# Reading mutations in a nanobody against an Enterobacterales toxin

The target is a toxin from Enterobacterales, possibly one domain of a larger protein, and the binder is a nanobody (VHH).

Target sequence: MYKLSGKAVEDFRGIYDYTLGKFGEEQADRYTDSLGIFLDTLSQMPEIGQDYDAIPEVKKIAFRFHTVYYVIRVDDILIARILHQLMEPRRHW

Starting nanobody: QVQLVETGGGLVQPGGSLRLSCTASGFTYDYGIGTWYRQAPGKQRELVAVITDESGRTNYTDSVRGRFTISRDNTKNMVYLQMNSLKPEDTAVYYCNVDGGKSWGQGTQVTVSS

Predicted structure:
């Protein structure tokens, strides 16, 4: 099971809106549906990601054009951010 | 709609090897992750192996680590599971998945018996 942080919810919505504007509804639906499926699978084997050196306990993993940043918790994973791979993570999220 | 076809199962002796193949069509590789599951009679379907699309990272359940290798060929929409050193406990129907369990194929039977 995964949960989205408030900023990750905004990230997810922004991905949909950008994809909708550029490629249309079908591609936006496909990409974000695939992202949701990826996050579900990630929650089942969360150790597959690599450590994000800049922030202790945070892991990162690529999904297509984005990097998913997340934290493993006792009963779930928390998705902290979902950022485009060409964006540098800001010093504060 | 994703359509999944698993092949490569069969009857083998303990210590034997099999290579499973999964062909996915439809919304393939947009999901960014390939998986193999297995289901033994009377048991729940369990996740066996995972491979990510972009980084090629893999992970395995403990009972198969070191014996099974998941791989993929994005140019052919194929996901593979190389199974070595097979044991009777590996007997199950094996399923690939790329869509979080929304679609399932018929699976391929693997039977390991002396």
């Amino acid at each position: 099971m995964y949960k989205l942080s408030g900023k990750a919810v905004e990230d997810f919505r922004g991905i949909y809106d950008y994809t909708l504007g550029k490629f249309g509804e079908e591609q936006a639906d496909r990409y974000t549906d695939s992202l949701g499926i990826f996050l579900d699978t990630l929650s089942q084997m969360p150790e597959i990601g690599q450590d994000y050196d800049a922030i202790p306990e945070v892991k990162k993993i690529a999904f297509r054009f984005h990097t998913v940043y997340y934290v493993i918790r006792v009963d779930d994973i928390l998705i902290a951010r979902i950022l485009h791979q060409l964006m540098e993570p800001r010093r504060h999220w | 709609q994703v359509q999944l076809v698993e092949t490569g199962g069969g009857l083998v002796q303990p210590g034997g090897s099999l290579r499973l193949s999964c062909t996915a069509s439809g919304f393939t590789y947009d999901y960014g992750i390939g998986t193999w599951y297995r289901q033994a009679p009377g048991k729940q379907r369990e996740l066996v192996a995972v491979i990510t699309d972009e980084s090629g990272r893999t992970n395995y359940t403990d009972s198969v680590r070191g014996r099974f290798t998941i791989s993929r060929d994005n140019t052919k929409n194929m996901v593979y599971l190389q199974m070595n050193s097979l044991k009777p406990e590996d007997t199950a129907v094996y399923y690939c998945n790329v869509d979080g369990g929304k679609s399932w194929g018929q699976g391929t039977q693997v039977t390991v018996s002396s």

The target site combines a helical stretch from R30 to I48, strand residues K59 to F63, and nearby loop residues such as Q50 and R64. It offers hydrophobic side chains, including F38, M45 and I48, among polar and charged ones.

Every structure and binding effect described here is computed, not measured. Numbering is sequential along each chain and follows no antibody scheme. Each mutant is built on, and compared with, the best design so far, called the reference.

## 1. D30F and D99L

In the nanobody's CDR1, D30 forms a salt bridge with target R64, while D99 in CDR3 grazes target I37. With both mutations, predicted affinity is about unchanged, and the starting design remains the reference.

F30 finds no steady partner, and L99 only brushes target S34. Nanobody Y31 and I33 gain contacts with target R64 and I61, which may offset the lost salt bridge.

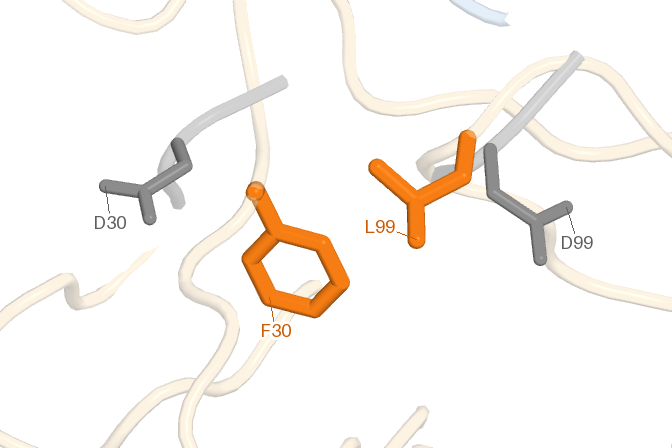
D30F and D99L, with the old binder laid onto the new pose and old side chains gray, new ones orange; target residues, blue in other close-ups, are too distant to be drawn. These views use one predicted model apiece and draw its polar contacts as dashes; the text follows the consensus of the predictions, so the two can differ.

## 2. G32N and I33L

Both positions lie in CDR1, where G32 barely reaches target F38 and F63, and I33 rests against target F38 and T41. This mutant outperforms by a wide margin in silico and becomes the reference.

N32 hydrogen-bonds to the backbone of target A62, and L33 keeps the isoleucine's partners. The pose shifts, bringing framework Y37 and L47 onto target T41 and nanobody D99 onto target F63, while CDR2 gives up some contacts. A new polar anchor and a reshaped hydrophobic side chain plausibly seat the nanobody better, but their contributions cannot be separated.

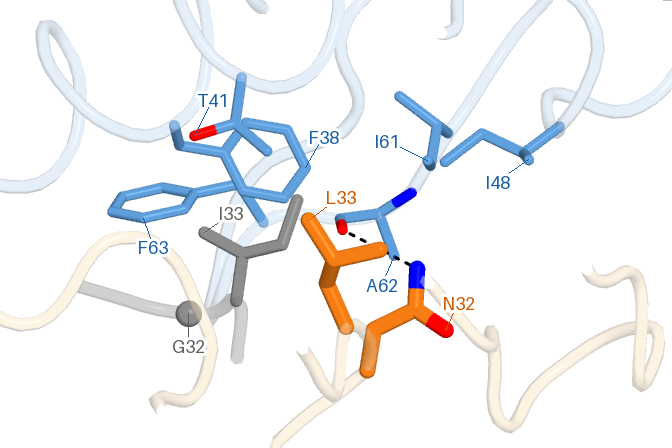
G32N and I33L with target F38, T41, I48, I61, A62 and F63.

## 3. L33Y

Nanobody L33 sits against target F38 and T41. Tyrosine here is predicted to destabilize the complex greatly, so the reference stays.

Y33 keeps target F38 but trades T41 for F63. Although nanobody N32 gains contacts, CDR3 loses its packing on target F63 and the backbone hydrogen bond from its G100 to target S34. The ring is probably too bulky to fit without disturbing its neighbors.

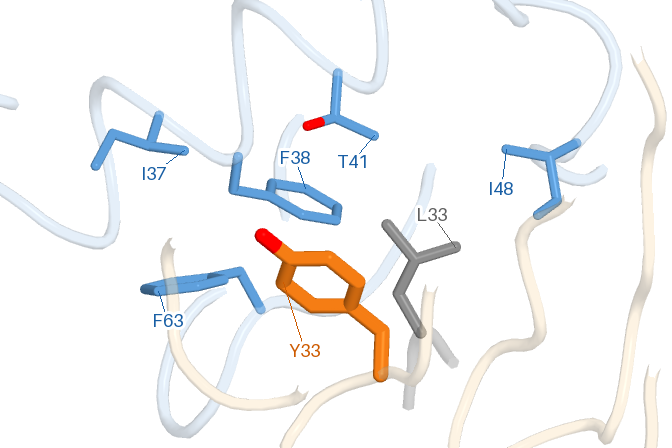
L33Y with target I37, F38, T41, I48 and F63.

## 4. V50L and R57G

In CDR2, V50 lies against target M45 and I48, and R57 also leans on I48. Predicted affinity falls sharply, and the pair is discarded.

No reliable pose emerges, so there are no new contacts to read. Leucine may crowd the hydrophobic patch, or glycine may leave it uncovered.

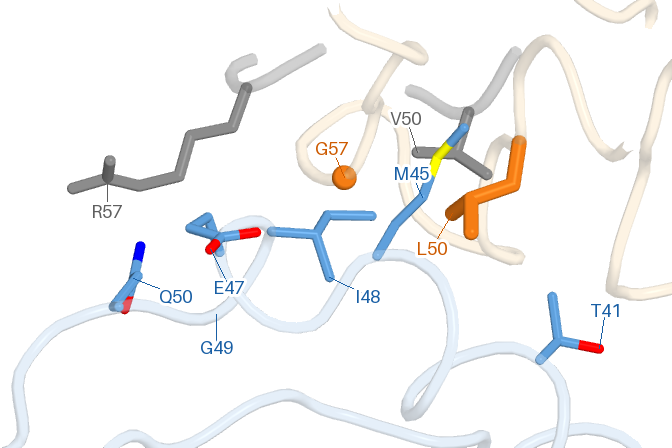
V50L and R57G with target T41, M45, E47, I48, G49 and Q50.

## 5. D99Y

D99 in CDR3 now lies against target F63. The mutant underperforms badly in silico and is dropped.

Y99 makes no steady contact, and nanobody K102 loses its salt bridge to target D33. An aromatic neighbor does not guarantee stacking: the larger side chain may instead displace the loop.

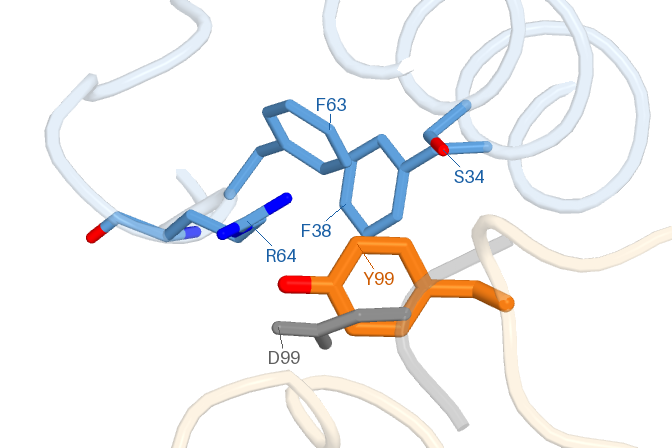
D99Y with target S34, F38, F63 and R64.

## 6. R57K and K102T

R57 in CDR2 contacts target I48, and K102 in CDR3 forms a salt bridge with target D33. Together the mutations are predicted to stabilize the complex, giving a new reference.

K57 keeps I48 and adds a hydrogen bond to the backbone of target G49, despite the like charge of target K59 nearby. T102 still touches D33, without the salt bridge. The new hydrogen bond may outweigh that loss, though neither mutation is tested alone.

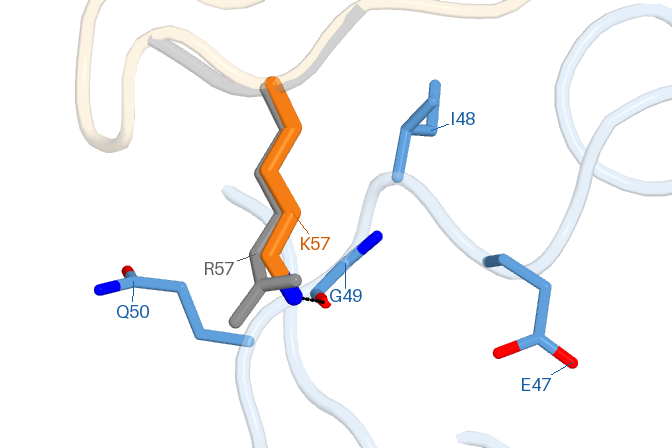
R57K with target E47, I48, G49 and Q50.

## 7. D99S and G100R

In this reference, nanobody D99 touches target F63 and R64, and the backbone of nanobody G100 hydrogen-bonds to target S34. The pair is expected to hurt severely and is not kept.

The mutant has no dependable pose. Removing an acid and adding a long cation near target R64 could cause repulsion or crowding, but that is conjecture.

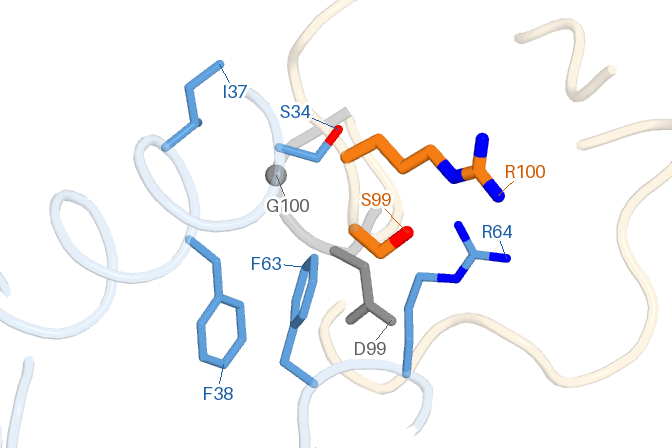
D99S and G100R with target S34, I37, F38, F63 and R64.

## 8. E54A and K57G

In CDR2, E54 touches target Q50 and hydrogen-bonds to the backbone of target A62, while K57 engages target I48 and G49. Predicted affinity falls, leaving the reference in place.

A54 barely reaches Q50, and G57 holds nothing steadily. The shortened residues no longer bond to the target backbone, which probably accounts for the decline.

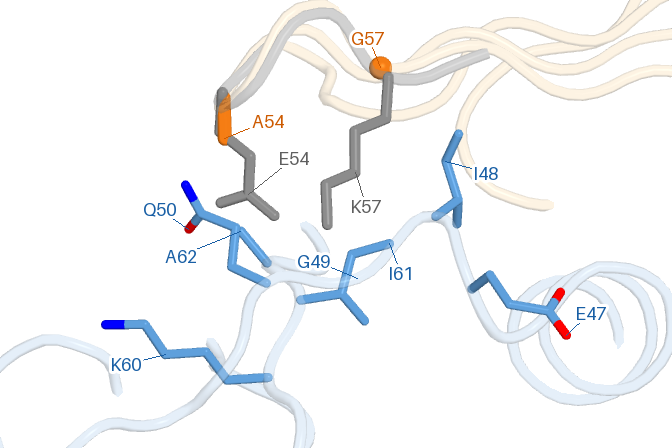
E54A and K57G with target E47, I48, G49, Q50, K60, I61 and A62.

## 9. G101D

G101 in CDR3 only skims target S34 and I37. Aspartate is expected to help, and this mutant becomes the reference.

D101 skims the same residues, so contacts do not explain the gain. Replacing glycine may restrict the loop's flexibility in a useful way.

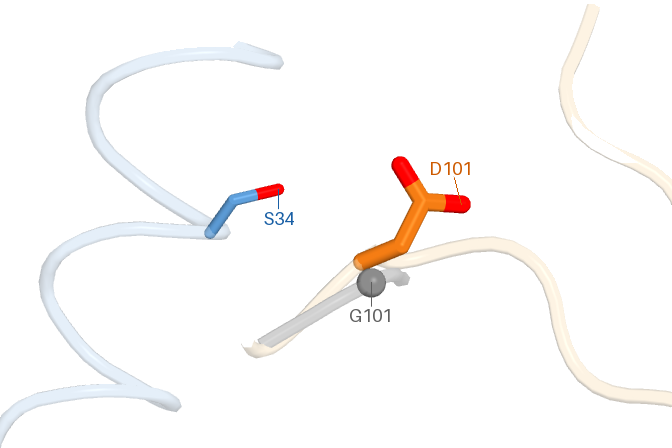
G101D with target S34.

## 10. Y29L and D99G

Y29 in CDR1 rests on target R64 and F65, while nanobody D99 now lightly touches target S34, F38, F63 and R64. The mutant underperforms heavily in silico and is set aside.

L29 has no steady partner, and G99 barely meets S34 and F63. Lost aromatic packing or a looser CDR3 could be responsible; this pair cannot tell us which.

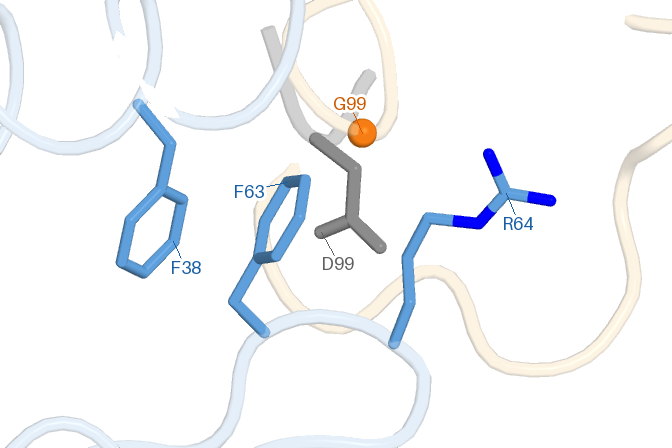
D99G with target F38, F63 and R64.

## 11. N32L and L33E

Nanobody N32 bonds to the backbone of target A62, and its neighbor L33 covers target F38 and T41. These mutations are predicted to destabilize the complex drastically, and the reference holds.

No trustworthy pose is found. Leucine's side chain cannot hydrogen-bond, and glutamate would put a charge against a phenylalanine, so either could spoil the fit.

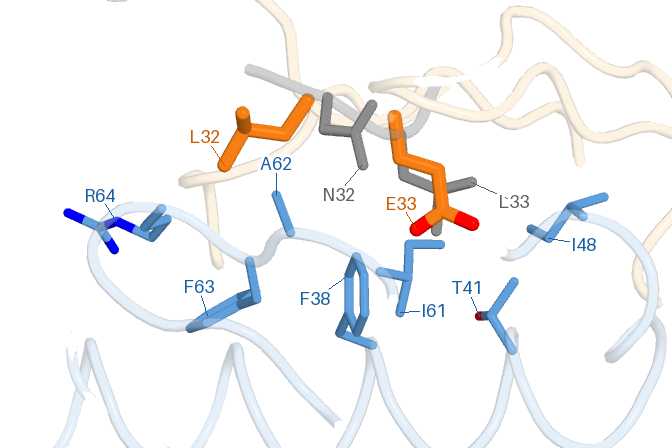
N32L and L33E laid onto the earlier design's pose, with target F38, T41, I48, I61, A62, F63 and R64.

## 12. Y29S and G100Y

Nanobody Y29 contacts target R64 and F65, and nanobody G100 bonds through its backbone to target S34. Predicted affinity falls steeply, so neither mutation is kept.

S29 loses its partners. Y100 preserves the hydrogen bond and reaches target R64, while nanobody E54 leaves target Q50. A ring replacing glycine may strain CDR3, though the serine could also contribute.

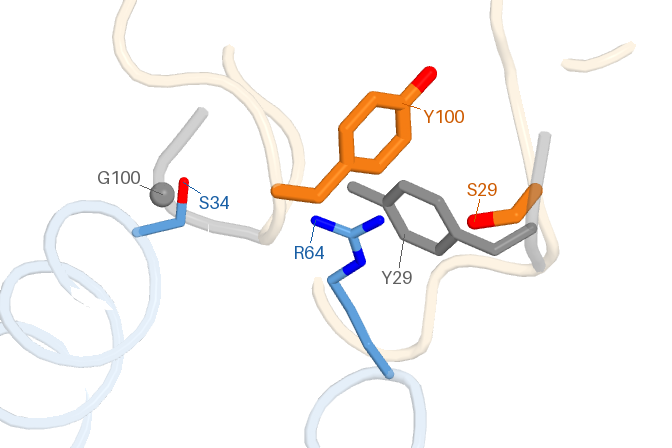
Y29S and G100Y with target S34 and R64, the old binder laid onto the new pose.

## 13. Y29I

Here nanobody Y29, lying on target R64 and F65, changes alone. The mutant performs about equally in silico, and the reference is retained.

I29 makes no steady contact, while nanobody Q1 picks up target R30. The tyrosine's packing therefore seems dispensable, which points suspicion toward D99G and G100Y in mutants 10 and 12 without proving either responsible.

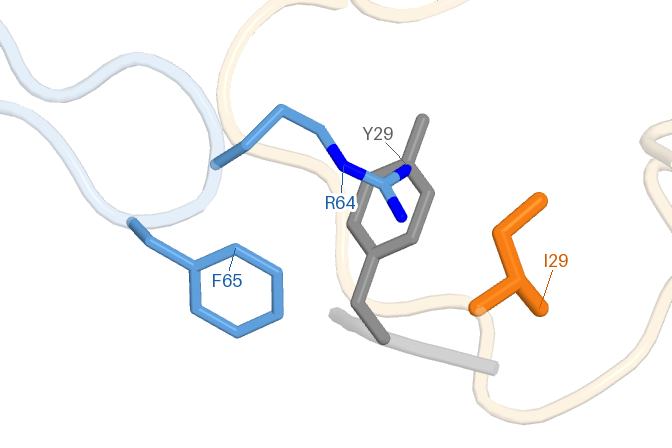
Y29I with target R64 and F65.

## 14. N32G and K57R

Both mutations restore starting residues, replacing nanobody N32 and K57, which bond to the backbone of target A62 and G49, respectively. The pair is expected to hurt greatly and is discarded.

G32 has no steady contact, and R57 lies on target I48 and Q50 without bonding to G49. Nanobody E54 also loses its bond to A62, and nanobody L33 slips off target T41. The polar anchors appear to support the surrounding contacts.

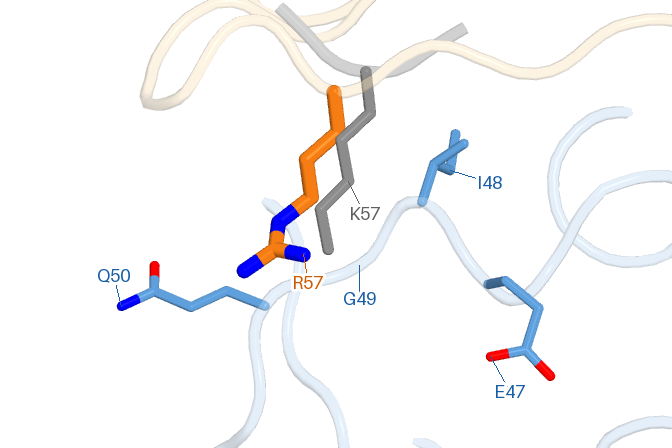
K57R with target E47, I48, G49 and Q50.

## 15. N59H and G100S

N59 in CDR2 touches target M45, and G100 in CDR3 makes its backbone bond to target S34. The mutant underperforms by far in silico, so the reference stands.

H59 adds a hydrogen bond to target E47, and S100 adds packing on target I37 and F38. However, nanobody L33 and L47 lose target T41, and nanobody V50 loses target I48. The new contacts seem to come at the cost of more valuable central packing.

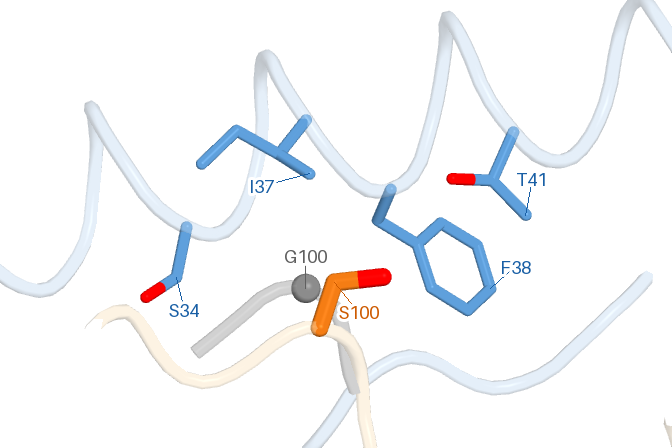
G100S with target S34, I37, F38 and T41.

## 16. D101F

Nanobody D101 makes only glancing contact with target S34 and I37. Phenylalanine leaves predicted affinity roughly level, and aspartate stays.

F101 is just as loosely engaged. Since such different side chains fare alike, the gain in mutant 9 probably owes more to replacing glycine than to adding charge.

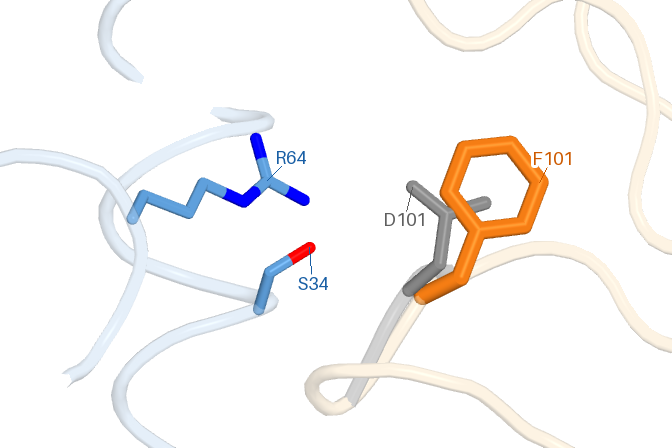
D101F with target S34 and R64.

## What this target wants from a binder

The best design is mutant 9, carrying G32N, I33L, R57K, G101D and K102T. It far outperforms the start in silico and has a confidently modelled interface.

Final nanobody: QVQLVETGGGLVQPGGSLRLSCTASGFTYDYNLGTWYRQAPGKQRELVAVITDESGKTNYTDSVRGRFTISRDNTKNMVYLQMNSLKPEDTAVYYCNVDGDTSWGQGTQVTVSS

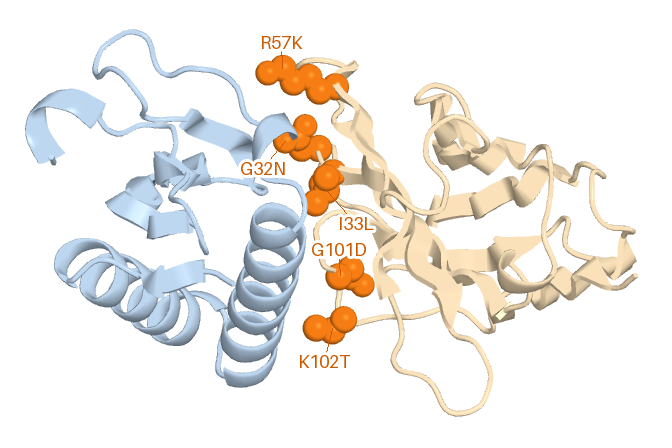
The final complex, with the target pale blue, the binder pale orange and side chains that differ from the start as orange spheres.

The predictions favor moderately sized hydrophobic side chains at the center: nanobody L33 on target F38 and T41, L47 on target T41, Q44 and M45, and V50 on target M45 and I48. Around them, they favor polar side chains that reach the target's backbone, with nanobody N32 and E54 bonding to target A62, and K57 to target G49. Framework Y37 adds a hydrogen bond to target T41. Most of these assignments rest on modelled contacts and paired mutations.

In CDR3, the predictions favor keeping D99 and G100, whose backbone bonds to target S34. Every replacement of G100 fares poorly, though always alongside another mutation. Nanobody position 101 accepts aspartate or phenylalanine, position 29 tolerates isoleucine, and the starting salt bridges appear optional.

The predictions argue against tyrosine at nanobody position 33 or 99, against stripping the polar anchors, and against adding contacts that displace the central packing.